A tyrosine on a helix of the target, a MarR family protein from Roseobacteraceae, was the most distinctive residue of the site. In the starting design, a nanobody, side chains from CDR1 and CDR3 met at this ring. The site also took in neighbouring helical residues and an extended strand near the target's N-terminus. All structures and effects on binding described here came from computational prediction, not from experiment.

Target sequence: MANQTSTGISTTRAQKAVLVQLESQGNRITTLALRLGISKQATSKLVQDLEGKKLVTRVPDPDDSRASLIQFTDAGKAVVETTVLYFEGLELKLGAQIGREDLNLVKAKLKQVANIMDPHGF

Starting nanobody: DVQLVESGGGLVQPGGSLRLSCAASGDISRIEMMGWYRQAPGKQRELVATIQVGGGTYYADSVKGRFTISRDNAKNTVYLQMNSLRPEDTAVYYCNAYYHESPDPIILYWGQGTLVTVSS

Structure prediction before any mutation:
């Protein structure tokens, strides 16, 4: 008898931000912290949480074996790929309904509003 | 929670066809997209095809033109029609469901997998 139950993997906004910044070759925590504009300590906590969810893993840095790179697992890669496809599909649907030019204007205005609310810019 | 049950795998000759099914149950009202991944022995899990609630589809280049994803909303079931099968399509095929919980969590559910073997 086979187990038919599935297990969901959830991520917070902060955890998703780490996954979005992560490159295919992997990145050091210091690089991720710089890109995110938060402390190394805060970044390390997010990475630890993502490791606990089996979305990322640590490997030795091939350029310096004393350092570690944070890389996607297969599950983490799937989360990012699926998320990108979802938002690409949503954007096509919106563009078809309101027009691509109007959608681009809305995106530009939302970016302006976001910069005003958080001038450090993410 | 969401449960995903795959079926339809089996042994088939090169050039043959199979139809995989993935039935979704549980808290399914917030599923935004479903799809298929596959994993051959010793290889990474790779994306095969997706279908969004609104009908938008995506196919990996390796299967485009041979595989078709479709959805039966009444049965909450997604199908993968696999035609012109090749030995390199041999893999465990996993259904997944993308669940978007605004404003924060994105949840990705996985099925248990169904084995497809293509050999002469």
């Amino acid at each position: 008898m086979a187990n038919q139950t599935s297990t969901g993997i959830s991520t917070t906004r902060a955890q998703k931000a780490v996954l979005v910044q992560l490159e295919s070759q992997g990145n050091r925590i210091t690089t991720l912290a710089l890109r995110l504009g938060i402390s190394k300590q805060a970044t390390s906590k997010l990475v630890q949480d993502l490791e606990g969810k089996k979305l990322v893993t640590r490997v030795p840095d091939p350029d310096d074996s004393r350092a570690s790179l944070i890389q996607f697992t297969d599950a983490g890669k799937a989360v990012v790929e699926t998320t990108v496809l979802y938002f690409e599909g949503l954007e096509l649907k919106l563009g078809a309904q309101i027009g691509r030019e109007d959608l681009n204007l809305v995106k530009a205005k939302l970016k302006q509003v976001a910069n005003i609310m958080d001038p450090h810019g993410f | 929670d969401v449960q995903l049950v795959e079926s339809g795998g089996g042994l088939v000759q090169p050039g043959g066809s199979l139809r995989l099914s993935c039935a979704a149950s549980g808290d399914i009202s917030r599923i935004e997209m479903m799809g298929w991944y596959r994993q051959a022995p010793g290889k990474q899990r790779e994306l095969v095809a997706t279908i969004q609630v609104g009908g938008g589809t995506y196919y990996a280049d390796s299967v485009k033109g041979r595989f078709t994803i479709s959805r039966d909303n009444a049965k909450n079931t997604v199908y993968l029609q696999m035609n012109s099968l090749r030995p390199e399509d041999t893999a465990v095929y996993y259904c997944n469901a993308y669940y978007h919980e605004s404003p924060d969590p994105i949840i990705l559910y996985w099925g248990q997998g169904t084995l497809v073997t293509v050999s002469s």

Residues are numbered sequentially along each chain, not by an antibody scheme. Each variant carried one swap in the binder and was compared with the template, the best design up to that point.

## Pro105→Thr

Pro105, in CDR3, only grazed target Ser10, Thr11 and Lys16. For the Pro105→Thr variant, the interface was predicted to bind far better, and this became the template.

Thr105 itself made little contact, brushing target Ser10, Thr11 and Thr12. Elsewhere, binder Asp104 and Trp110 gained backbone hydrogen bonds to target Arg13 and Thr7, respectively, and binder His100 settled against target Tyr86. Binder Tyr37 lost its hydrogen bond to target Thr82, and binder Tyr109 its packing on target Thr7. Removing the rigid proline probably let CDR3 align better with the target strand.

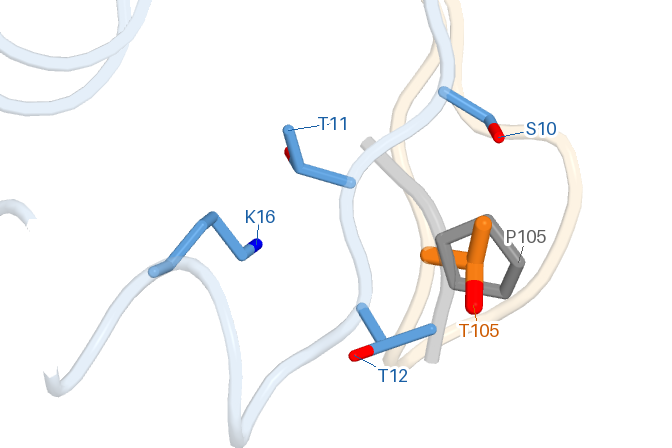
Pro105→Thr beside target Ser10, Thr11, Thr12 and Lys16, with the old side chain gray, the new one orange and target residues blue. Only one of the repeated predictions is pictured each time, with dashes for its possible hydrogen bonds; a bond that most other predictions lack is treated as absent in the text.

## Tyr98→Phe

Tyr98, in CDR3, lay against target Thr82, Thr83 and Tyr86 and hydrogen-bonded to Thr83. Tyr98→Phe was expected to make the binder neither tighter nor looser, and the template stood. Phenylalanine kept the packing but lacked the hydroxyl, so the lost hydrogen bond apparently contributed little.

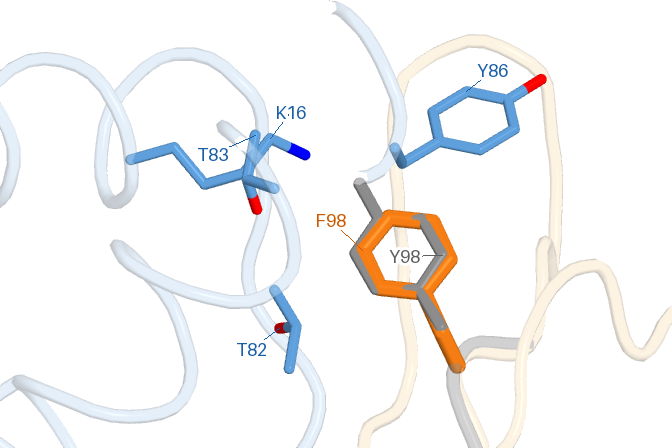
Tyr98→Phe with target Thr82, Thr83 and Tyr86.

## Ile107→Val

Ile107, in CDR3, rested along target Gly8, Ile9 and Ser10. The Ile107→Val variant was predicted to bind about as strongly as the template and was not retained. Valine reached the same residues, although binder Arg45 lost its packing on target Asp74. Both side chains are β-branched and suit an extended backbone, which may explain why the shorter one sufficed.

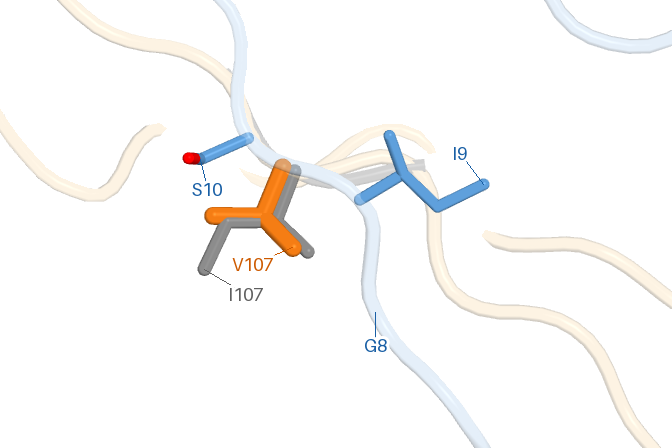
Ile107→Val with target Gly8, Ile9 and Ser10.

## Tyr58→Leu

Tyr58, in CDR2, packed against Leu85 on the target helix. When Tyr58→Leu was introduced, predicted binding was impaired, and the swap was dropped.

Leu58 only skimmed target Leu85, Glu88 and Leu92. Other binder contacts shifted: Leu47 met target Leu85, Gln52 bonded to the backbone of target Tyr86, and Gln44 left target Asp74. Binder Tyr37 traded its contacts with target Ala78 and Glu81 for a hydrogen bond to Thr82. Leucine probably lacked the reach and flat surface with which an aromatic ring covered Leu85.

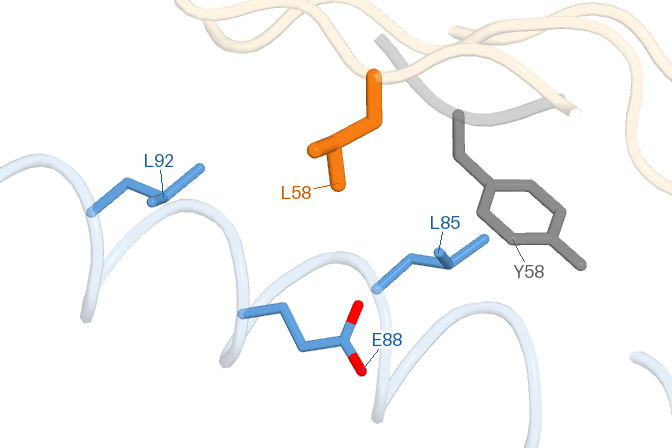
Tyr58→Leu with target Leu85, Glu88 and Leu92.

## Ile106→Pro

The main chain of Ile106, in CDR3, hydrogen-bonded to that of target Thr11. Carrying Ile106→Pro, the binder was predicted to interact far more weakly than the template, which remained in place. The complex could not be modelled with confidence. Proline has no amide hydrogen and restricts backbone geometry, so it plausibly disrupted pairing with the target strand.

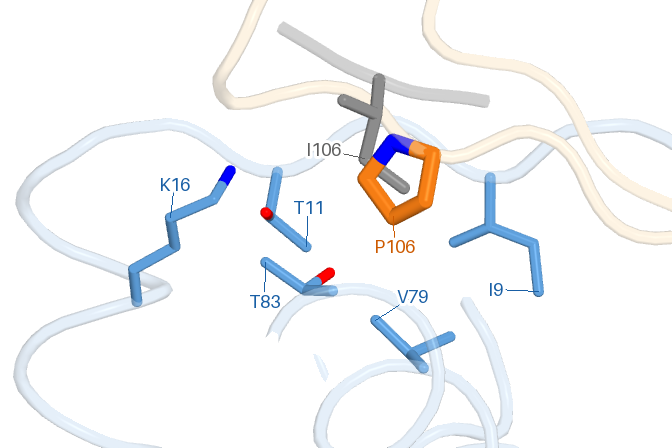
Ile106→Pro with target Ile9, Thr11 and Lys16.

## Thr50→His

Thr50, in CDR2, touched target Leu85. For the Thr50→His variant, the modelled interface bound no differently, and threonine was kept. Histidine also lay against Leu85, and binder Leu47 joined it there. The position seemed to have room for a ring without benefiting from it.

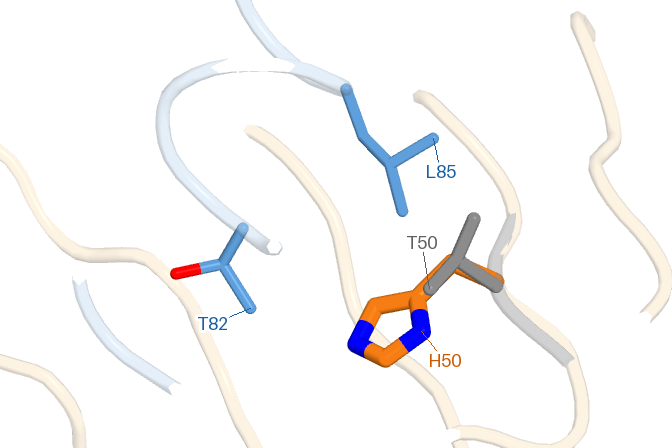
Thr50→His with target Thr82 and Leu85.

## Leu108→Tyr

Leu108, in CDR3, bridged both parts of the site: its backbone paired with target Ile9, while its side chain nestled against helical Ala78, Val79 and Thr82. Leu108→Tyr was predicted to make the binder much looser, and it was rejected. No reliable binding arrangement emerged. A long, rigid aromatic side chain may have fitted poorly in the space between strand and helix.

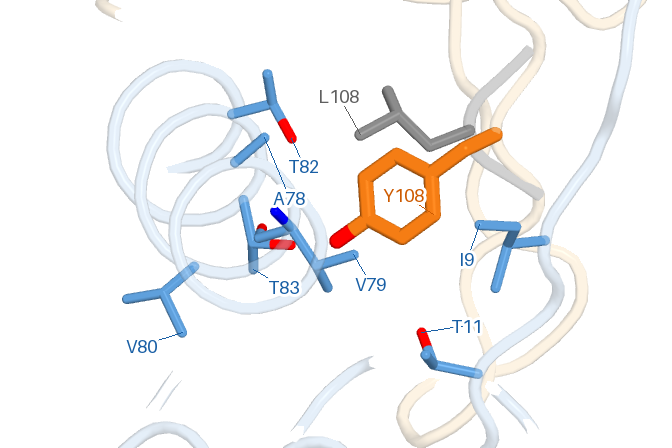
Leu108→Tyr, laid onto the template's pose, with target Ile9, Ala78, Val79 and Thr82.

## Ile106→Ser

Ile106 engaged the target through its backbone hydrogen bond with Thr11. The Ile106→Ser variant was predicted to bind more strongly, and it became the new template.

Serine preserved that bond and added a hydrogen bond to target Lys16. Binder Tyr98 lost its hydrogen bond to target Thr83, and binder His100 moved off target Tyr86. A small hydroxyl-bearing residue likely suited the charged lysine better than a hydrocarbon did, while still permitting strand pairing.

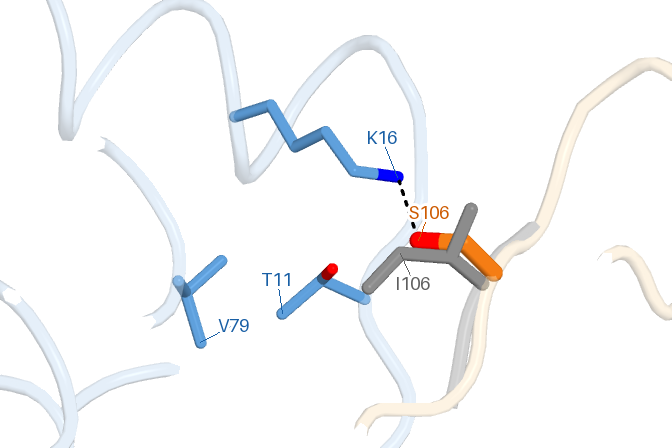
Ile106→Ser with target Thr11, Lys16 and Val79.

## Gln52→Met

Gln52, in CDR2, hydrogen-bonded to the backbone of target Leu85. With Gln52→Met introduced, predicted binding was essentially unchanged, and the template stayed. Methionine gave up the bond and instead leaned on target Tyr86 and Gly89. The new packing may have offset the loss, or neither contact mattered much.

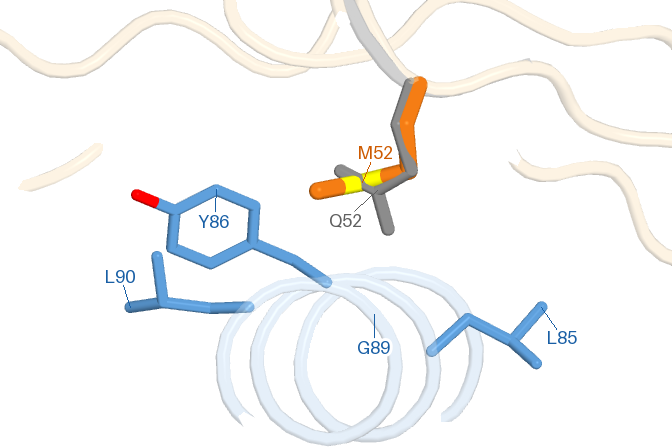
Gln52→Met with target Leu85, Tyr86 and Gly89.

## Gln52→His

The next swap again replaced Gln52, the partner of the target Leu85 backbone. Carrying Gln52→His, the binder formed a predicted interaction that matched the template's, and glutamine was kept. Histidine maintained the hydrogen bond and touched target Gly89, while binder Gln44 gained a hydrogen bond to target Asp74. This edge of the interface appeared tolerant of quite different chemistries.

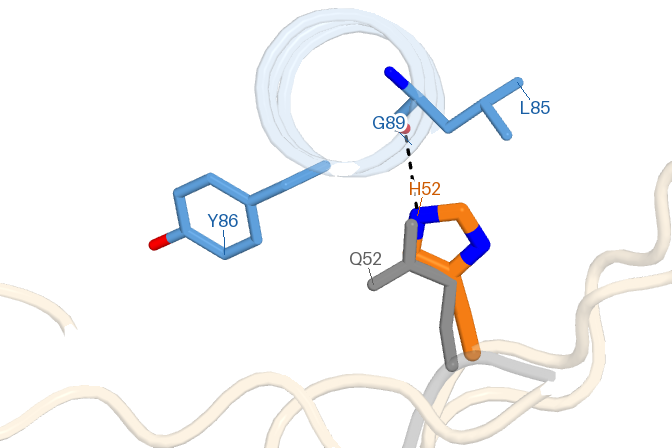
Gln52→His with target Leu85, Tyr86 and Gly89.

## Tyr98→Phe with Ser106

In the current template, Tyr98 still packed against target Thr82, Thr83 and Tyr86 but no longer hydrogen-bonded to Thr83. For the Tyr98→Phe variant, the interface was again predicted to bind no differently, so tyrosine stayed. Phenylalanine reproduced the packing, consistent with a dispensable hydroxyl.

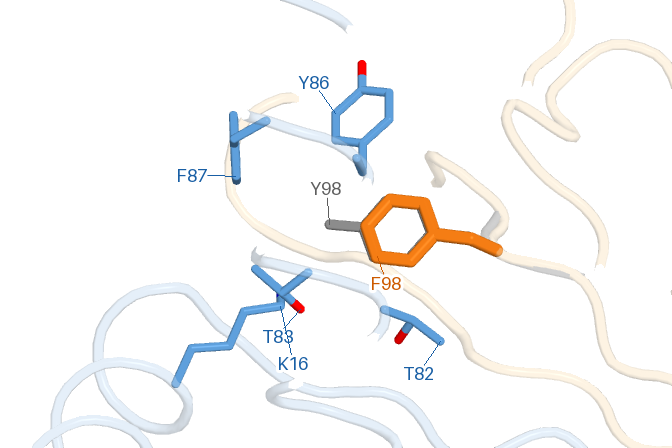
Tyr98→Phe with target Thr82, Thr83, Tyr86 and Phe87.

## Glu32→Trp

Glu32, in CDR1, lay against target Tyr86. Glu32→Trp left predicted binding about where it was, and it was not adopted. Tryptophan touched the same tyrosine and found no further partner. Much of the larger ring may have remained in solvent, adding little useful surface.

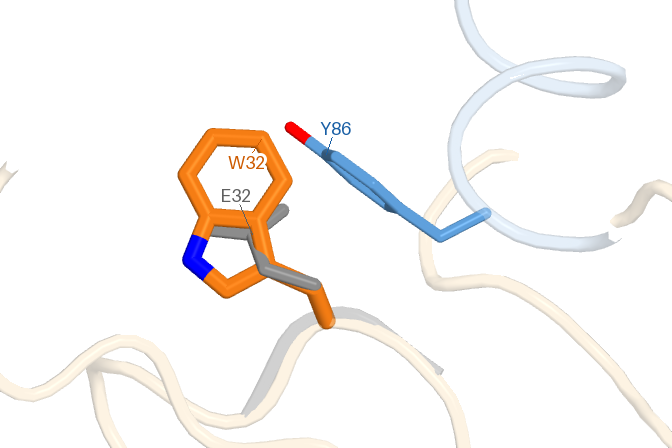
Glu32→Trp with target Tyr86.

## Tyr98→Asn

The ring of binder Tyr98 spanned target Thr82, Thr83 and Tyr86. The Tyr98→Asn variant was expected to bind about as strongly, leaving the template unchanged. Asparagine reached only Thr82, and binder Tyr37 and Leu108 both lost their packing on that residue. The contacts did not explain why these losses were tolerated, but the ring seemed not to be essential.

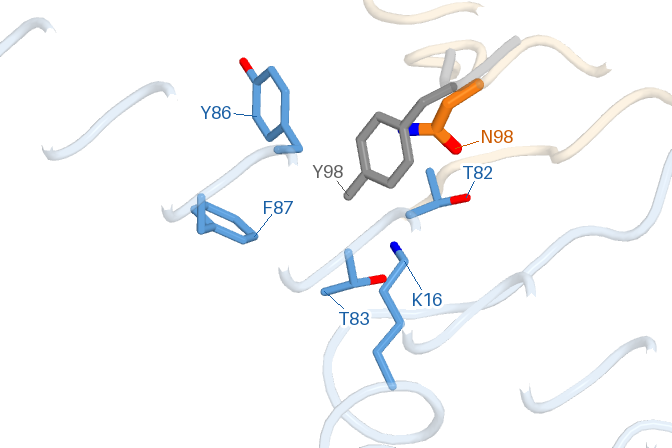
Tyr98→Asn with target Thr82, Thr83 and Tyr86.

## Leu108→Phe

Leu108 paired with the backbone of target Ile9 and filled the space beside Ala78, Val79 and Thr82. When Leu108→Phe was introduced, predicted binding was severely impaired, and leucine was retained.

Phenylalanine nevertheless kept all of these contacts. Binder Tyr37 exchanged its packing on target Thr82 for hydrogen bonds to that residue and the Ala78 backbone, and binder Arg45 lost its backbone hydrogen bond to target Asp74. These shifts did not readily account for so large an effect. Together with the tyrosine variant, the result suggested that aromatic bulk was the problem, with or without a hydroxyl.

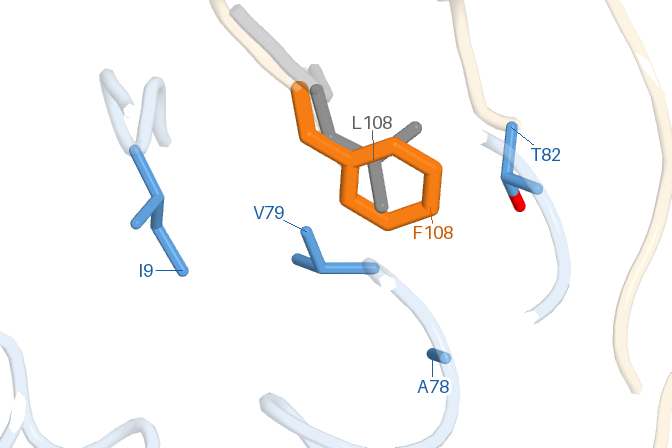
Leu108→Phe with target Ile9, Ala78, Val79 and Thr82.

## Tyr109→Pro

Tyr109, in CDR3, lay over target Thr7 and Gly8. Carrying Tyr109→Pro, the binder was expected to interact far more weakly than the template, and the swap was discarded. Its placement on the target was uncertain. Proline removed the aromatic surface and may also have distorted the chain between binder Leu108 and Trp110, both of which bonded to the target through their backbones. The two effects could not be separated.

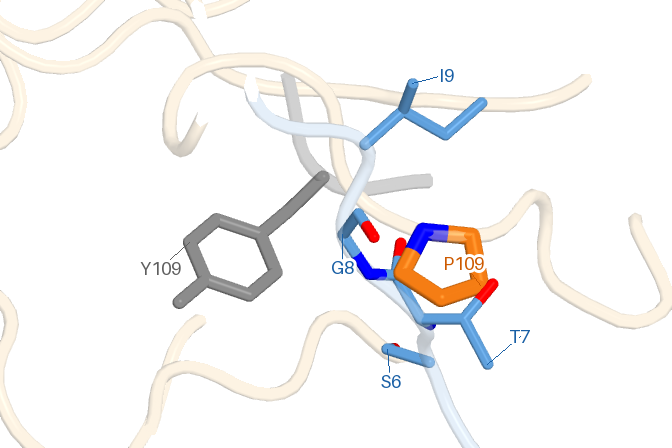
Tyr109→Pro, laid onto the template's pose, with target Ser6, Thr7, Gly8 and Ile9.

## Tyr58→Phe

Binder Tyr58 rested on target Leu85. For the Tyr58→Phe variant, the computed interface bound no differently, and the template was kept. Phenylalanine preserved the contact that leucine had largely lost, suggesting that the ring mattered here and the hydroxyl did not.

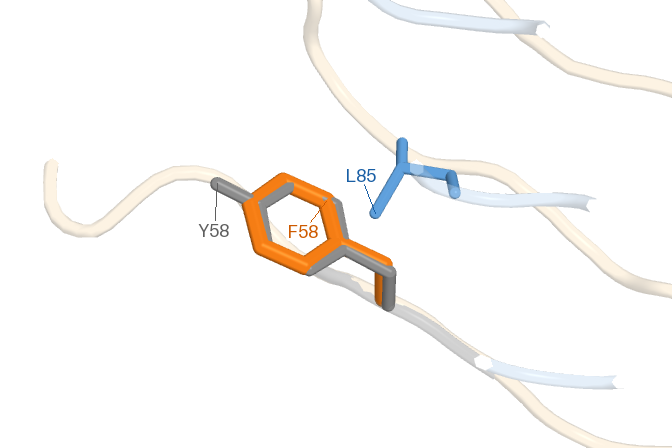
Tyr58→Phe with target Leu85.

## Thr105→Glu

Binder Thr105 was in only marginal contact with target Ser10, Thr11 and Thr12. Thr105→Glu was predicted to make the binder neither tighter nor looser, and threonine remained. Glutamate packed against Ser10 and hydrogen-bonded to it, without evident benefit. That such different residues performed alike supported the inference that the earlier gain came from removing proline.

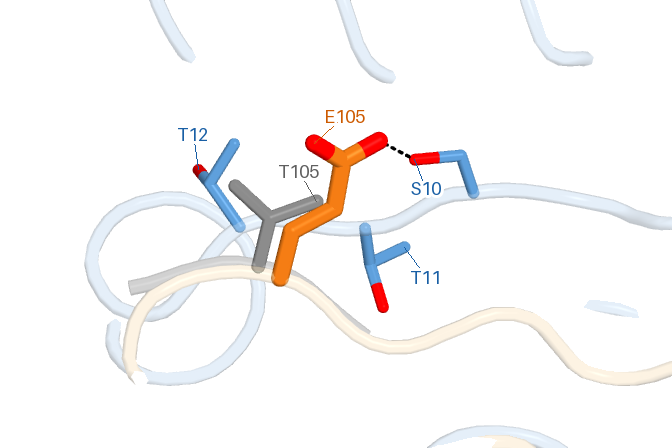
Thr105→Glu with target Ser10, Thr11 and Thr12.

## The best design and what the predictions favored

The best design carried Pro105→Thr and Ile106→Ser. Its interface was modelled with confidence, and it was predicted to bind far better than the starting nanobody.

Final sequence: DVQLVESGGGLVQPGGSLRLSCAASGDISRIEMMGWYRQAPGKQRELVATIQVGGGTYYADSVKGRFTISRDNAKNTVYLQMNSLRPEDTAVYYCNAYYHESPDTSILYWGQGTLVTVSS

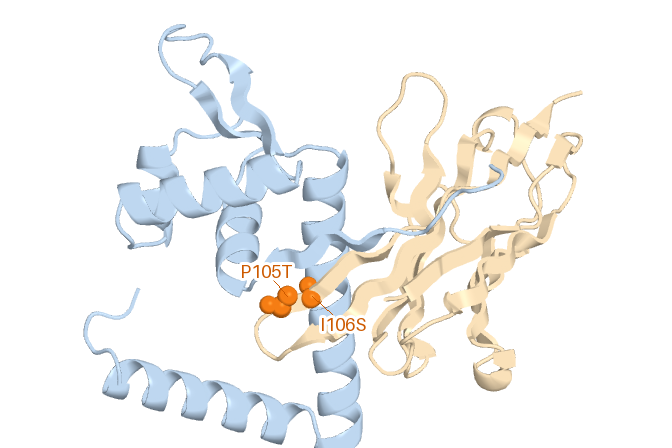
The final complex, with the target pale blue, the binder pale orange and the side chains that differ from the start as orange spheres.

The predictions favored a binder whose CDR3 ran alongside the target's N-terminal strand, with the backbones of binder Asp104, Ser106, Leu108 and Trp110 bonded to target Arg13, Thr11, Ile9 and Ser6, respectively. Proline was disfavored at binder positions 105, 106 and 109. Position 105 accepted threonine or glutamate, position 106 did best with a small polar side chain facing target Lys16, and position 107 accepted isoleucine or valine.

Against the helix, the predictions favored leucine at binder position 108, beside target Ala78, Val79 and Thr82, and strongly disfavored phenylalanine or tyrosine there. At binder position 58 they preferred an aromatic ring over target Leu85 to the smaller leucine. Binder Met33 and Tyr37 also lay on this helix but were never varied. Binder positions 32, 50, 52 and 98, around target Leu85 and Tyr86, tolerated the swaps tried without any predicted gain.